User: The target is the molybdopterin synthase subunit MoaD from Arachidicoccus: MNAEAEVLFFGNLTEVTGESSIRLWDVEDTDSVEQIVLNRYPELRKQMYLIALDRQLIHTNRLLKNNHTIAFMPPFSGG

The starting binder is a nanobody: EVQLVESGGGLVQAGGSLRLSCVASGITLEDRITAWYRQPPGNERDWVATIYDDWTFYADSVKGRFTVSRDNAKNTLYLQMNSLEPEDTATYYCWDYEDDIWGQGTLVTVSS

Folding the sequences together gives this model.
Amino acid sequence: MNAEAEVLFFGNLTEVTGESSIRLWDVEDTDSVEQIVLNRYPELRKQMYLIALDRQLIHTNRLLKNNHTIAFMPPFSGG
Amino acid sequence: EVQLVESGGGLVQAGGSLRLSCVASGITLEDRITAWYRQPPGNERDWVATIYDDWTFYADSVKGRFTVSRDNAKNTLYLQMNSLEPEDTATYYCWDYEDDIWGQGTLVTVSS
């Protein structure tokens, strides 16, 4: 069914969103979570960031089947 | 003012292990995003591993072989390097995200 996700913001992204964490309900995949977050915090669209699912960096969409933790982080490598 | 000082580098045979240390002063590492980078001879600086709180992240080339950790009592960041390969030869730097501070580096040479 639908998953629940805790979404964390690391580093300067905490200042951009004004939150250290939020909780989302009824999410299906990591792309959906990203879009919800970008719609809620439009200033993130101007930021470089990485996404981690359950403490693993991801680069492609992942299905969410149970409760997950998703982190938005500043990039670790120079540009 | 922040200083990061790396140590523990040296010459090691392929398949061997080393532990690098990065001692911080002027900041407390516990609540910071900190990382290890490496610069192979004649190449650009590459990301190796990052630690924030109890979250750790690794470059694909080092996953399963390297472990980043922090000792809060010693204010020291560590990189445990196992199963070393000649391609791991580089100068290793620690880095603090918040202040954008780099250490001086410690050279690791892996011989075949």

How does it sit on the target?

Expert: All structures and outcomes here are computed, with nothing measured experimentally. Numbering runs sequentially along each chain, not by an antibody scheme.

In CDR2, Y52 rests on target F10, and D54 makes a salt bridge and a backbone hydrogen bond with target R55. Binder W55 and F57 cover mostly hydrophobic strand residues nearby. Binder I33, Y37, W47, T50 and Y97 gather around the target's P74–S77 loop stretch.

User: The first mutant has Y52→N and D54→E, changing the partners of target F10 and R55. Is it predicted to bind more or less avidly?

Expert: Far less avidly, with no reliable pose. Asparagine probably covers F10 poorly, and glutamate may misplace the charge, but their effects are not separated.

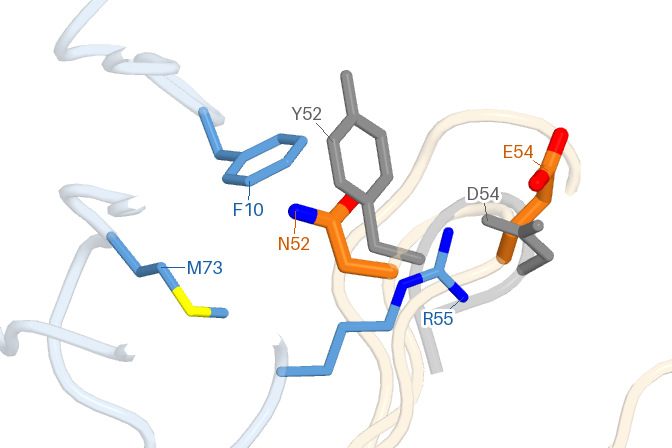
Y52→N and D54→E near target F10, R55 and M73, with old side chains gray, new ones orange and target residues blue. Each close-up shows one of several predicted models, with close polar atoms joined by dashes; the text counts only contacts that most of the models share.

User: Y52→S changes the residue on target F10, while W95→G and D100→A's counterpart, D100→T, change residues with no steady contact. Could Y52→S, W95→G and D100→T cost some grip?

Expert: Yes, the predicted grip loosens sharply, and the binder's placement becomes uncertain. Serine may be too small and polar to cover a phenyl ring.

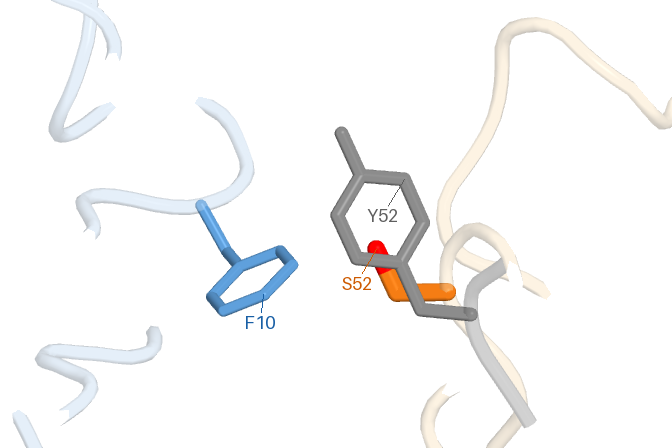
Y52→S beside target F10.

User: Binder Y52 touches target F10, while Y97 hydrogen-bonds to target N12 and rests on P74. Is Y52→R with Y97→F predicted to strengthen or weaken binding?

Expert: To weaken it greatly, leaving no dependable pose. Charge may suit the F10 patch badly, and phenylalanine lacks tyrosine's hydrogen-bonding hydroxyl.

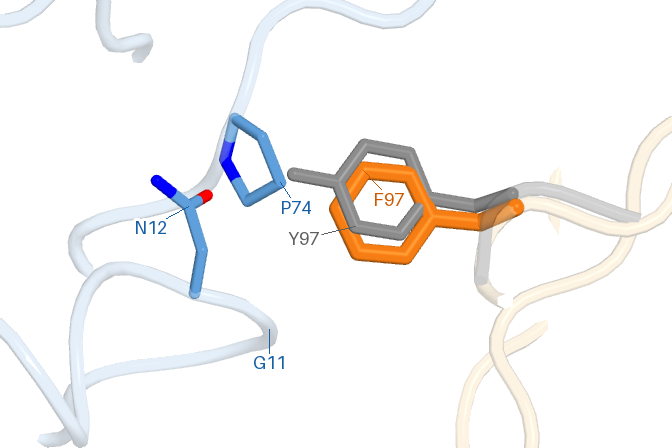
Y97→F laid onto the earlier design's pose, near target G11, N12 and P74.

User: Binder W55 spans target L8, F10, R55, T69 and A71, Y52 shares F10, and E98 has no steady partner. Do Y52→L, W55→Y and E98→A strengthen the hold?

Expert: No, predicted binding gets much weaker, and no clear pose emerges. Shrinking both aromatics plausibly leaves the strands poorly covered.

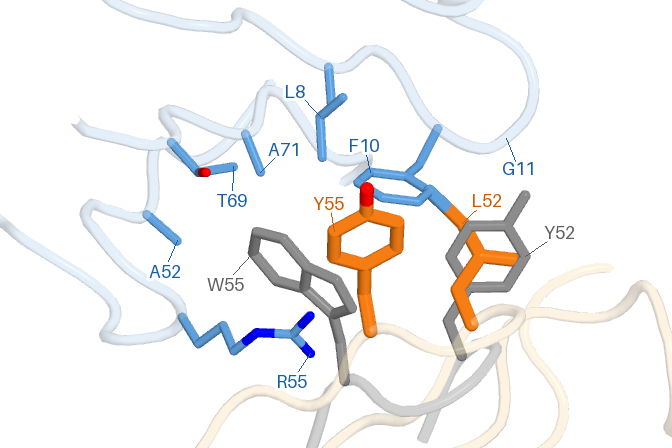
Y52→L and W55→Y near target L8, F10, R55, T69 and A71.

User: Binder I33 touches target P74 and F76, T56 grazes target R55, and Y97 meets target N12 and P74. Are I33→L, T56→D and Y97→V an upgrade?

Expert: Yes, a predicted upgrade, and this becomes the current lead. L33 and D56 keep their predecessors' contacts. V97 settles against target F76 instead of N12 and P74, and binder E98 gains target G11. Compact valine may let CDR3 fit better, though no change is isolated.

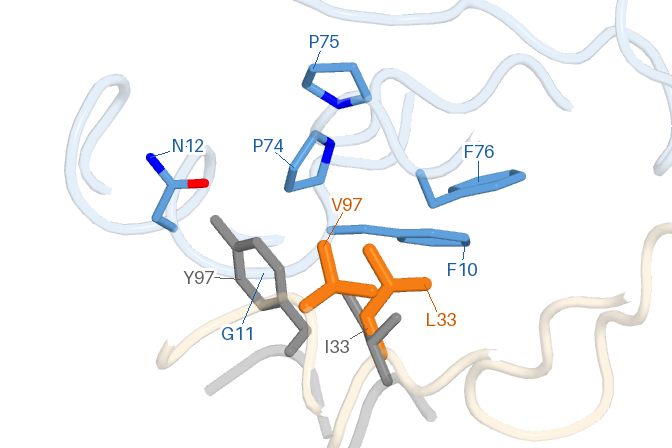
I33→L and Y97→V near target G11, N12, P74 and F76.

User: Binder Y52 sits on target F10, while D54 pairs with target R55 and D56 brushes it. After Y52→T, D54→Y and D56→I, is binding more or less avid?

Expert: Much less avid, the prediction suggests, with no trustworthy pose. Losing both the ring at 52 and the salt bridge is a likely cause.

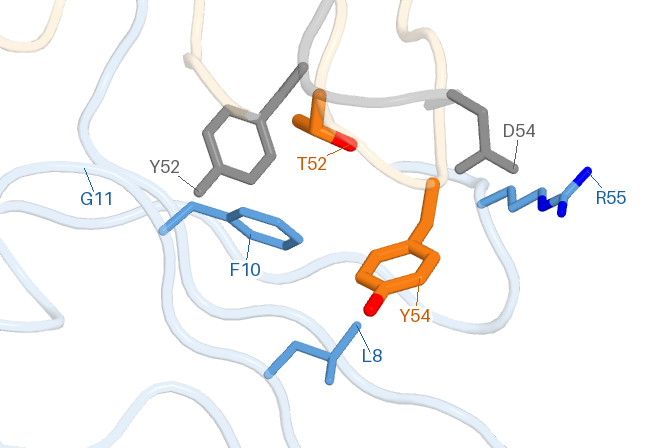
Y52→T and D54→Y near target L8, F10, G11 and R55.

User: Binder F57 lies against target A52, R55, L57, M73 and F76, and D54 pairs with that arginine. Could D54→G and F57→Y cost some grip?

Expert: Yes, the modelled grip loosens greatly, and the pose is unresolved. Glycine cannot form the salt bridge, and tyrosine may push a hydroxyl into a greasy site.

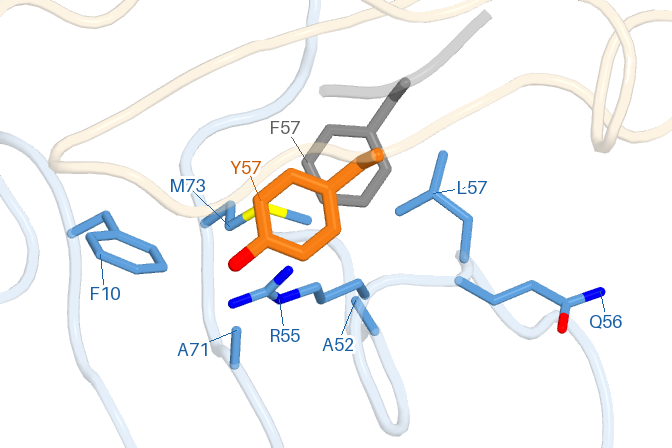
F57→Y among target A52, R55, L57 and M73.

User: In the current lead, L33 touches target P74 and F76, W95 also meets F76, and D100 has no steady contact. What is predicted for L33→I, W95→G and D100→A?

Expert: Stronger binding, so all three are carried forward. I33 touches target F10 and P74, while G95 and A100 make no lasting contact. Binder E98 gains a hydrogen bond to the target's N12 backbone. Removing bulk and charge may help CDR3 settle.

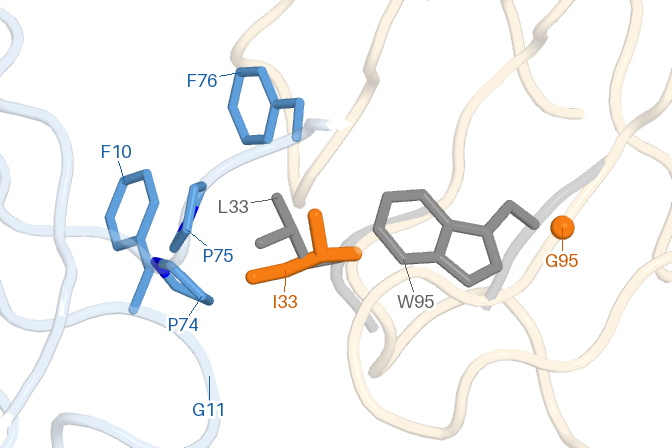
L33→I and W95→G near target F10, P74 and F76.

User: Binder Y52 rests on target F10, and A100 has no steady partner. Do Y52→F and A100→T strengthen the hold?

Expert: Yes, predicted binding strengthens, making this the current lead. F52 keeps target F10 and adds M73 and F76. T100 skims target G78 and G79, and binder F57 regains target R55. Without the hydroxyl, the ring probably nestles better among hydrophobic neighbours, although T100 may contribute.

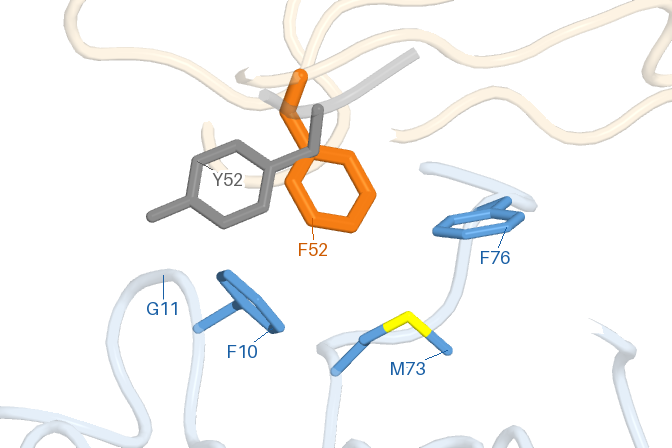
Y52→F near target F10, G11, M73 and F76.

User: Binder F52, F57 and V97 all touch target F76, and the two rings share M73. Are F52→M, F57→M and V97→F an upgrade?

Expert: No, a steep predicted downgrade, without a credible pose. Flexible methionines may replace flat rings poorly, and F97 may crowd the target loop.

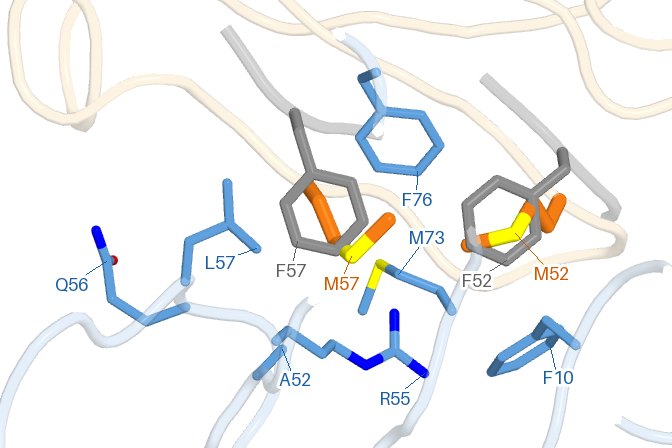
F52→M and F57→M near target F10, A52, L57, M73 and F76.

User: Binder F52 and W55 share target F10, while E98 meets target G11, N12 and P74. After F52→L, W55→Y and E98→A, is binding more or less avid?

Expert: Far less avid in the prediction, which cannot place the binder firmly. Reduced aromatic cover and a lost hydrogen bond could both matter.

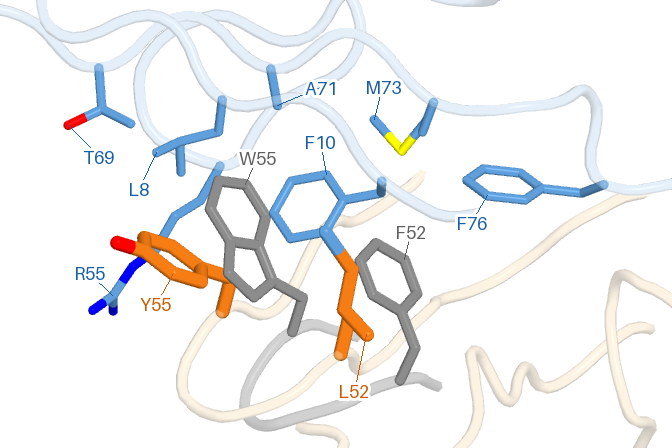
F52→L and W55→Y near target L8, F10, R55, M73 and F76.

User: Binder I33 touches target F10 and P74, and D54 pairs with target R55. Could I33→F and D54→G cost some grip?

Expert: Yes, the computed grip loosens sharply. G54 keeps the backbone hydrogen bond but loses the salt bridge. F33 reaches target F10, M73 and F76, while binder F52 loses the latter two and W55 loses target L8. The new ring seems to compete with F52 for space.

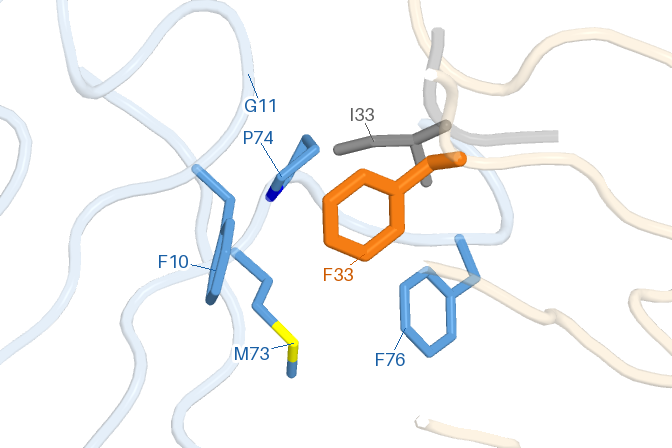
I33→F near target F10, M73, P74 and F76.

User: Binder D53 grazes target F10, W55 covers the strands, and V97 touches target F76. Are D53→F, W55→Q and V97→R predicted to strengthen or weaken binding?

Expert: To weaken it severely, with the pose left in doubt. Glutamine and arginine probably suit these largely nonpolar surfaces poorly.

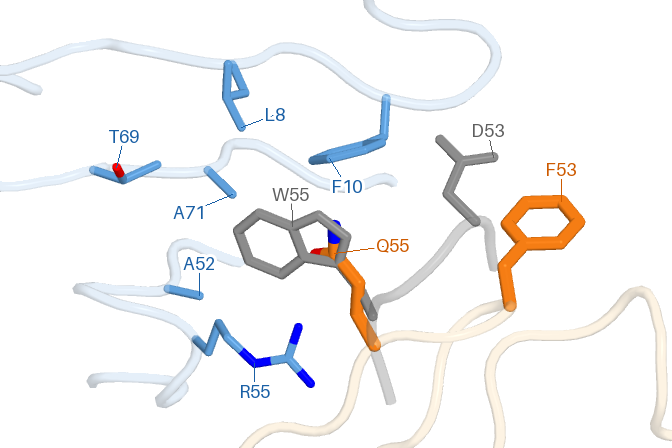
D53→F and W55→Q near target L8, F10, R55, T69 and A71.

User: Binder I33 meets target F10 and P74, D54 pairs with target R55, and F57 covers the patch around target M73. Do I33→T, D54→P and F57→L strengthen the hold?

Expert: No, expected binding gets much weaker, and no convincing pose appears. Proline removes the charge and may distort CDR2, while leucine may underfill the ring's site.

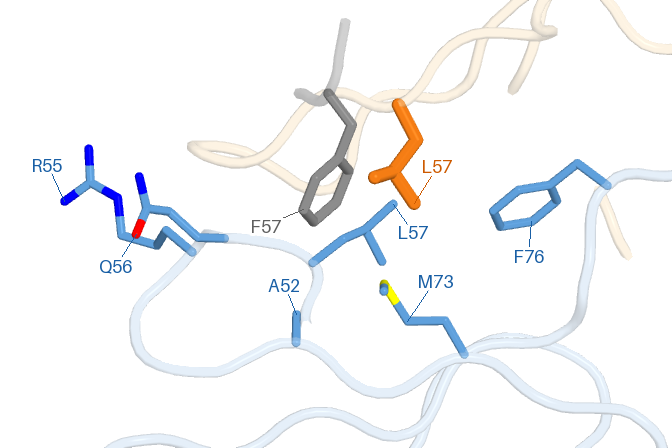
F57→L among target A52, R55, L57, M73 and F76.

User: Binder T50 touches target F76, and D54 pairs with target R55. Is T50→E with D54→S an upgrade?

Expert: No, a large predicted downgrade, with uncertain placement. It probably puts a charge against a hydrophobic ring while removing one that had a partner.

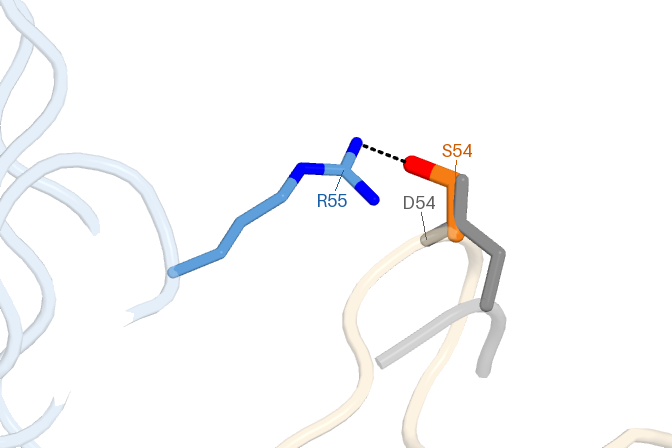
D54→S beside target R55.

User: Binder E98 contacts target G11, P74 and the N12 backbone, and T100 brushes target G78 and G79. After E98→A and T100→D, is binding more or less avid?

Expert: Far less avid, as modelled. A98 has no steady contact, D100 only skims target G79, and binder W55 loses target F10. E98 may anchor CDR3, though the added charge at 100 could also hurt.

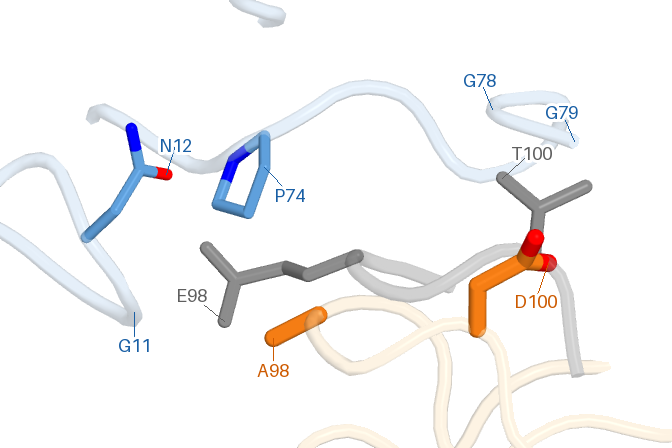
E98→A and T100→D near target G11, N12, P74, G78 and G79.

User: Binder D53 lightly touches target F10, D54 pairs with target R55, and F57 lies by target M73 and F76. Could D53→G, D54→E and F57→R cost some grip?

Expert: Yes, the predicted grip loosens greatly, with no settled pose. Burying arginine in a hydrophobic site beside target R55 is probably costly.

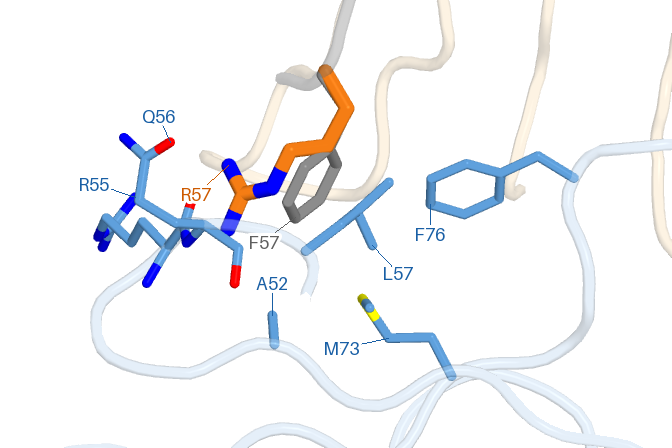
F57→R laid onto the earlier design's pose, near target A52, R55, L57, M73 and F76.

User: Binder W55 covers the target's strands and R55, and T100 skims its tail. Are W55→R and T100→V predicted to strengthen or weaken binding?

Expert: To weaken it greatly, and the new contacts are unclear. Arginine lacks tryptophan's broad nonpolar face and may be repelled by the target's own R55.

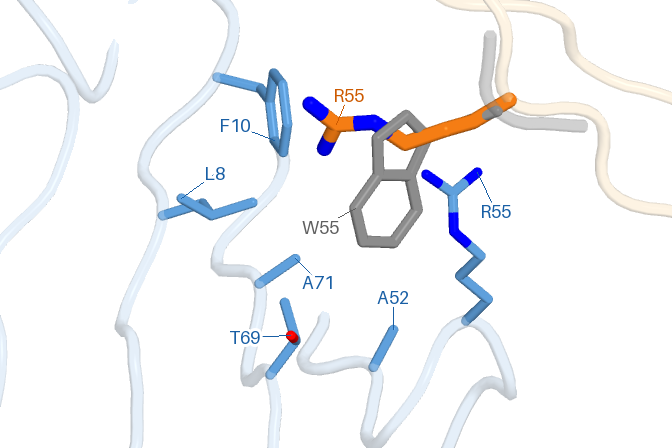
W55→R laid onto the earlier design's pose, near target L8, F10, R55, T69 and A71.

User: Binder F52 touches target F10, M73 and F76, with D53 grazing F10 and V97 meeting F76. Do F52→V, D53→A and V97→Y strengthen the hold?

Expert: No, predicted binding gets far weaker. V52 keeps only target F10, which A53 brushes, and Y97 rests on target P74. Binder E98 loses target G11 and P74, and Y37 loses its hydrogen bond to target F76. Y37 gains target G78 and W55 gains target A52, apparently too little to compensate. Valine probably underfills its site, while tyrosine may displace E98.

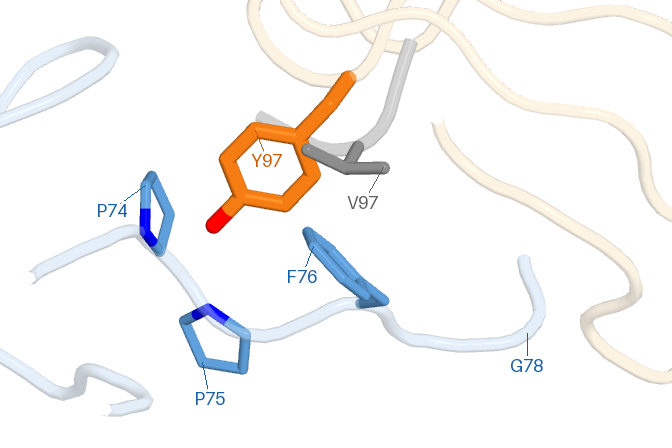
V97→Y near target P74, P75, F76 and G78.

User: Which design comes out best overall?

Expert: The ninth mutant, predicted to bind far better than the start, with moderate confidence in its interface. It carries Y52→F, T56→D, W95→G, Y97→V and D100→T: EVQLVESGGGLVQAGGSLRLSCVASGITLEDRITAWYRQPPGNERDWVATIFDDWDFYADSVKGRFTVSRDNAKNTLYLQMNSLEPEDTATYYCGDVEDTIWGQGTLVTVSS

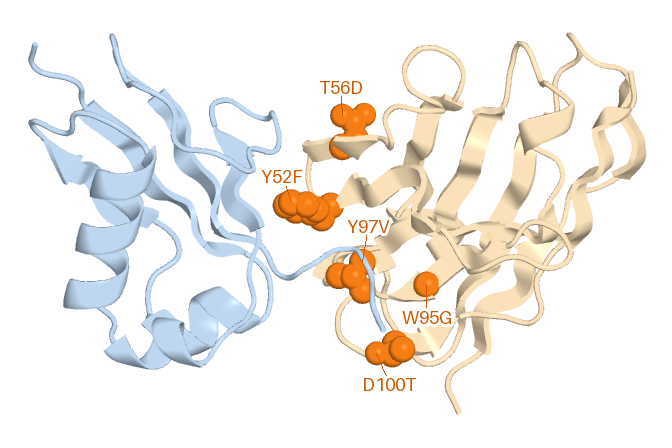
The final complex, with the target pale blue, the binder pale orange and side chains that differ from the start as orange spheres.

User: What does this target want from a binder?

Expert: The predictions favor an aromatic CDR2: F52 on target F10, M73 and F76, W55 across the strands, and F57 by target A52 and L57. They also favor D54 paired with target R55, and E98 reaching the target's N12 backbone. Compact hydrophobic I33 and V97 suit the target's P74–F76 stretch, supported by binder W47 and T50, while framework Y37 and R45 hydrogen-bond to the backbone of target F76 and G79.

They disfavor smaller or charged replacements for the CDR2 rings, losing the acid at 54 or 98, a ring at 33 and a charge at 50. Because every mutant combines changes, these preferences for single positions remain inferences.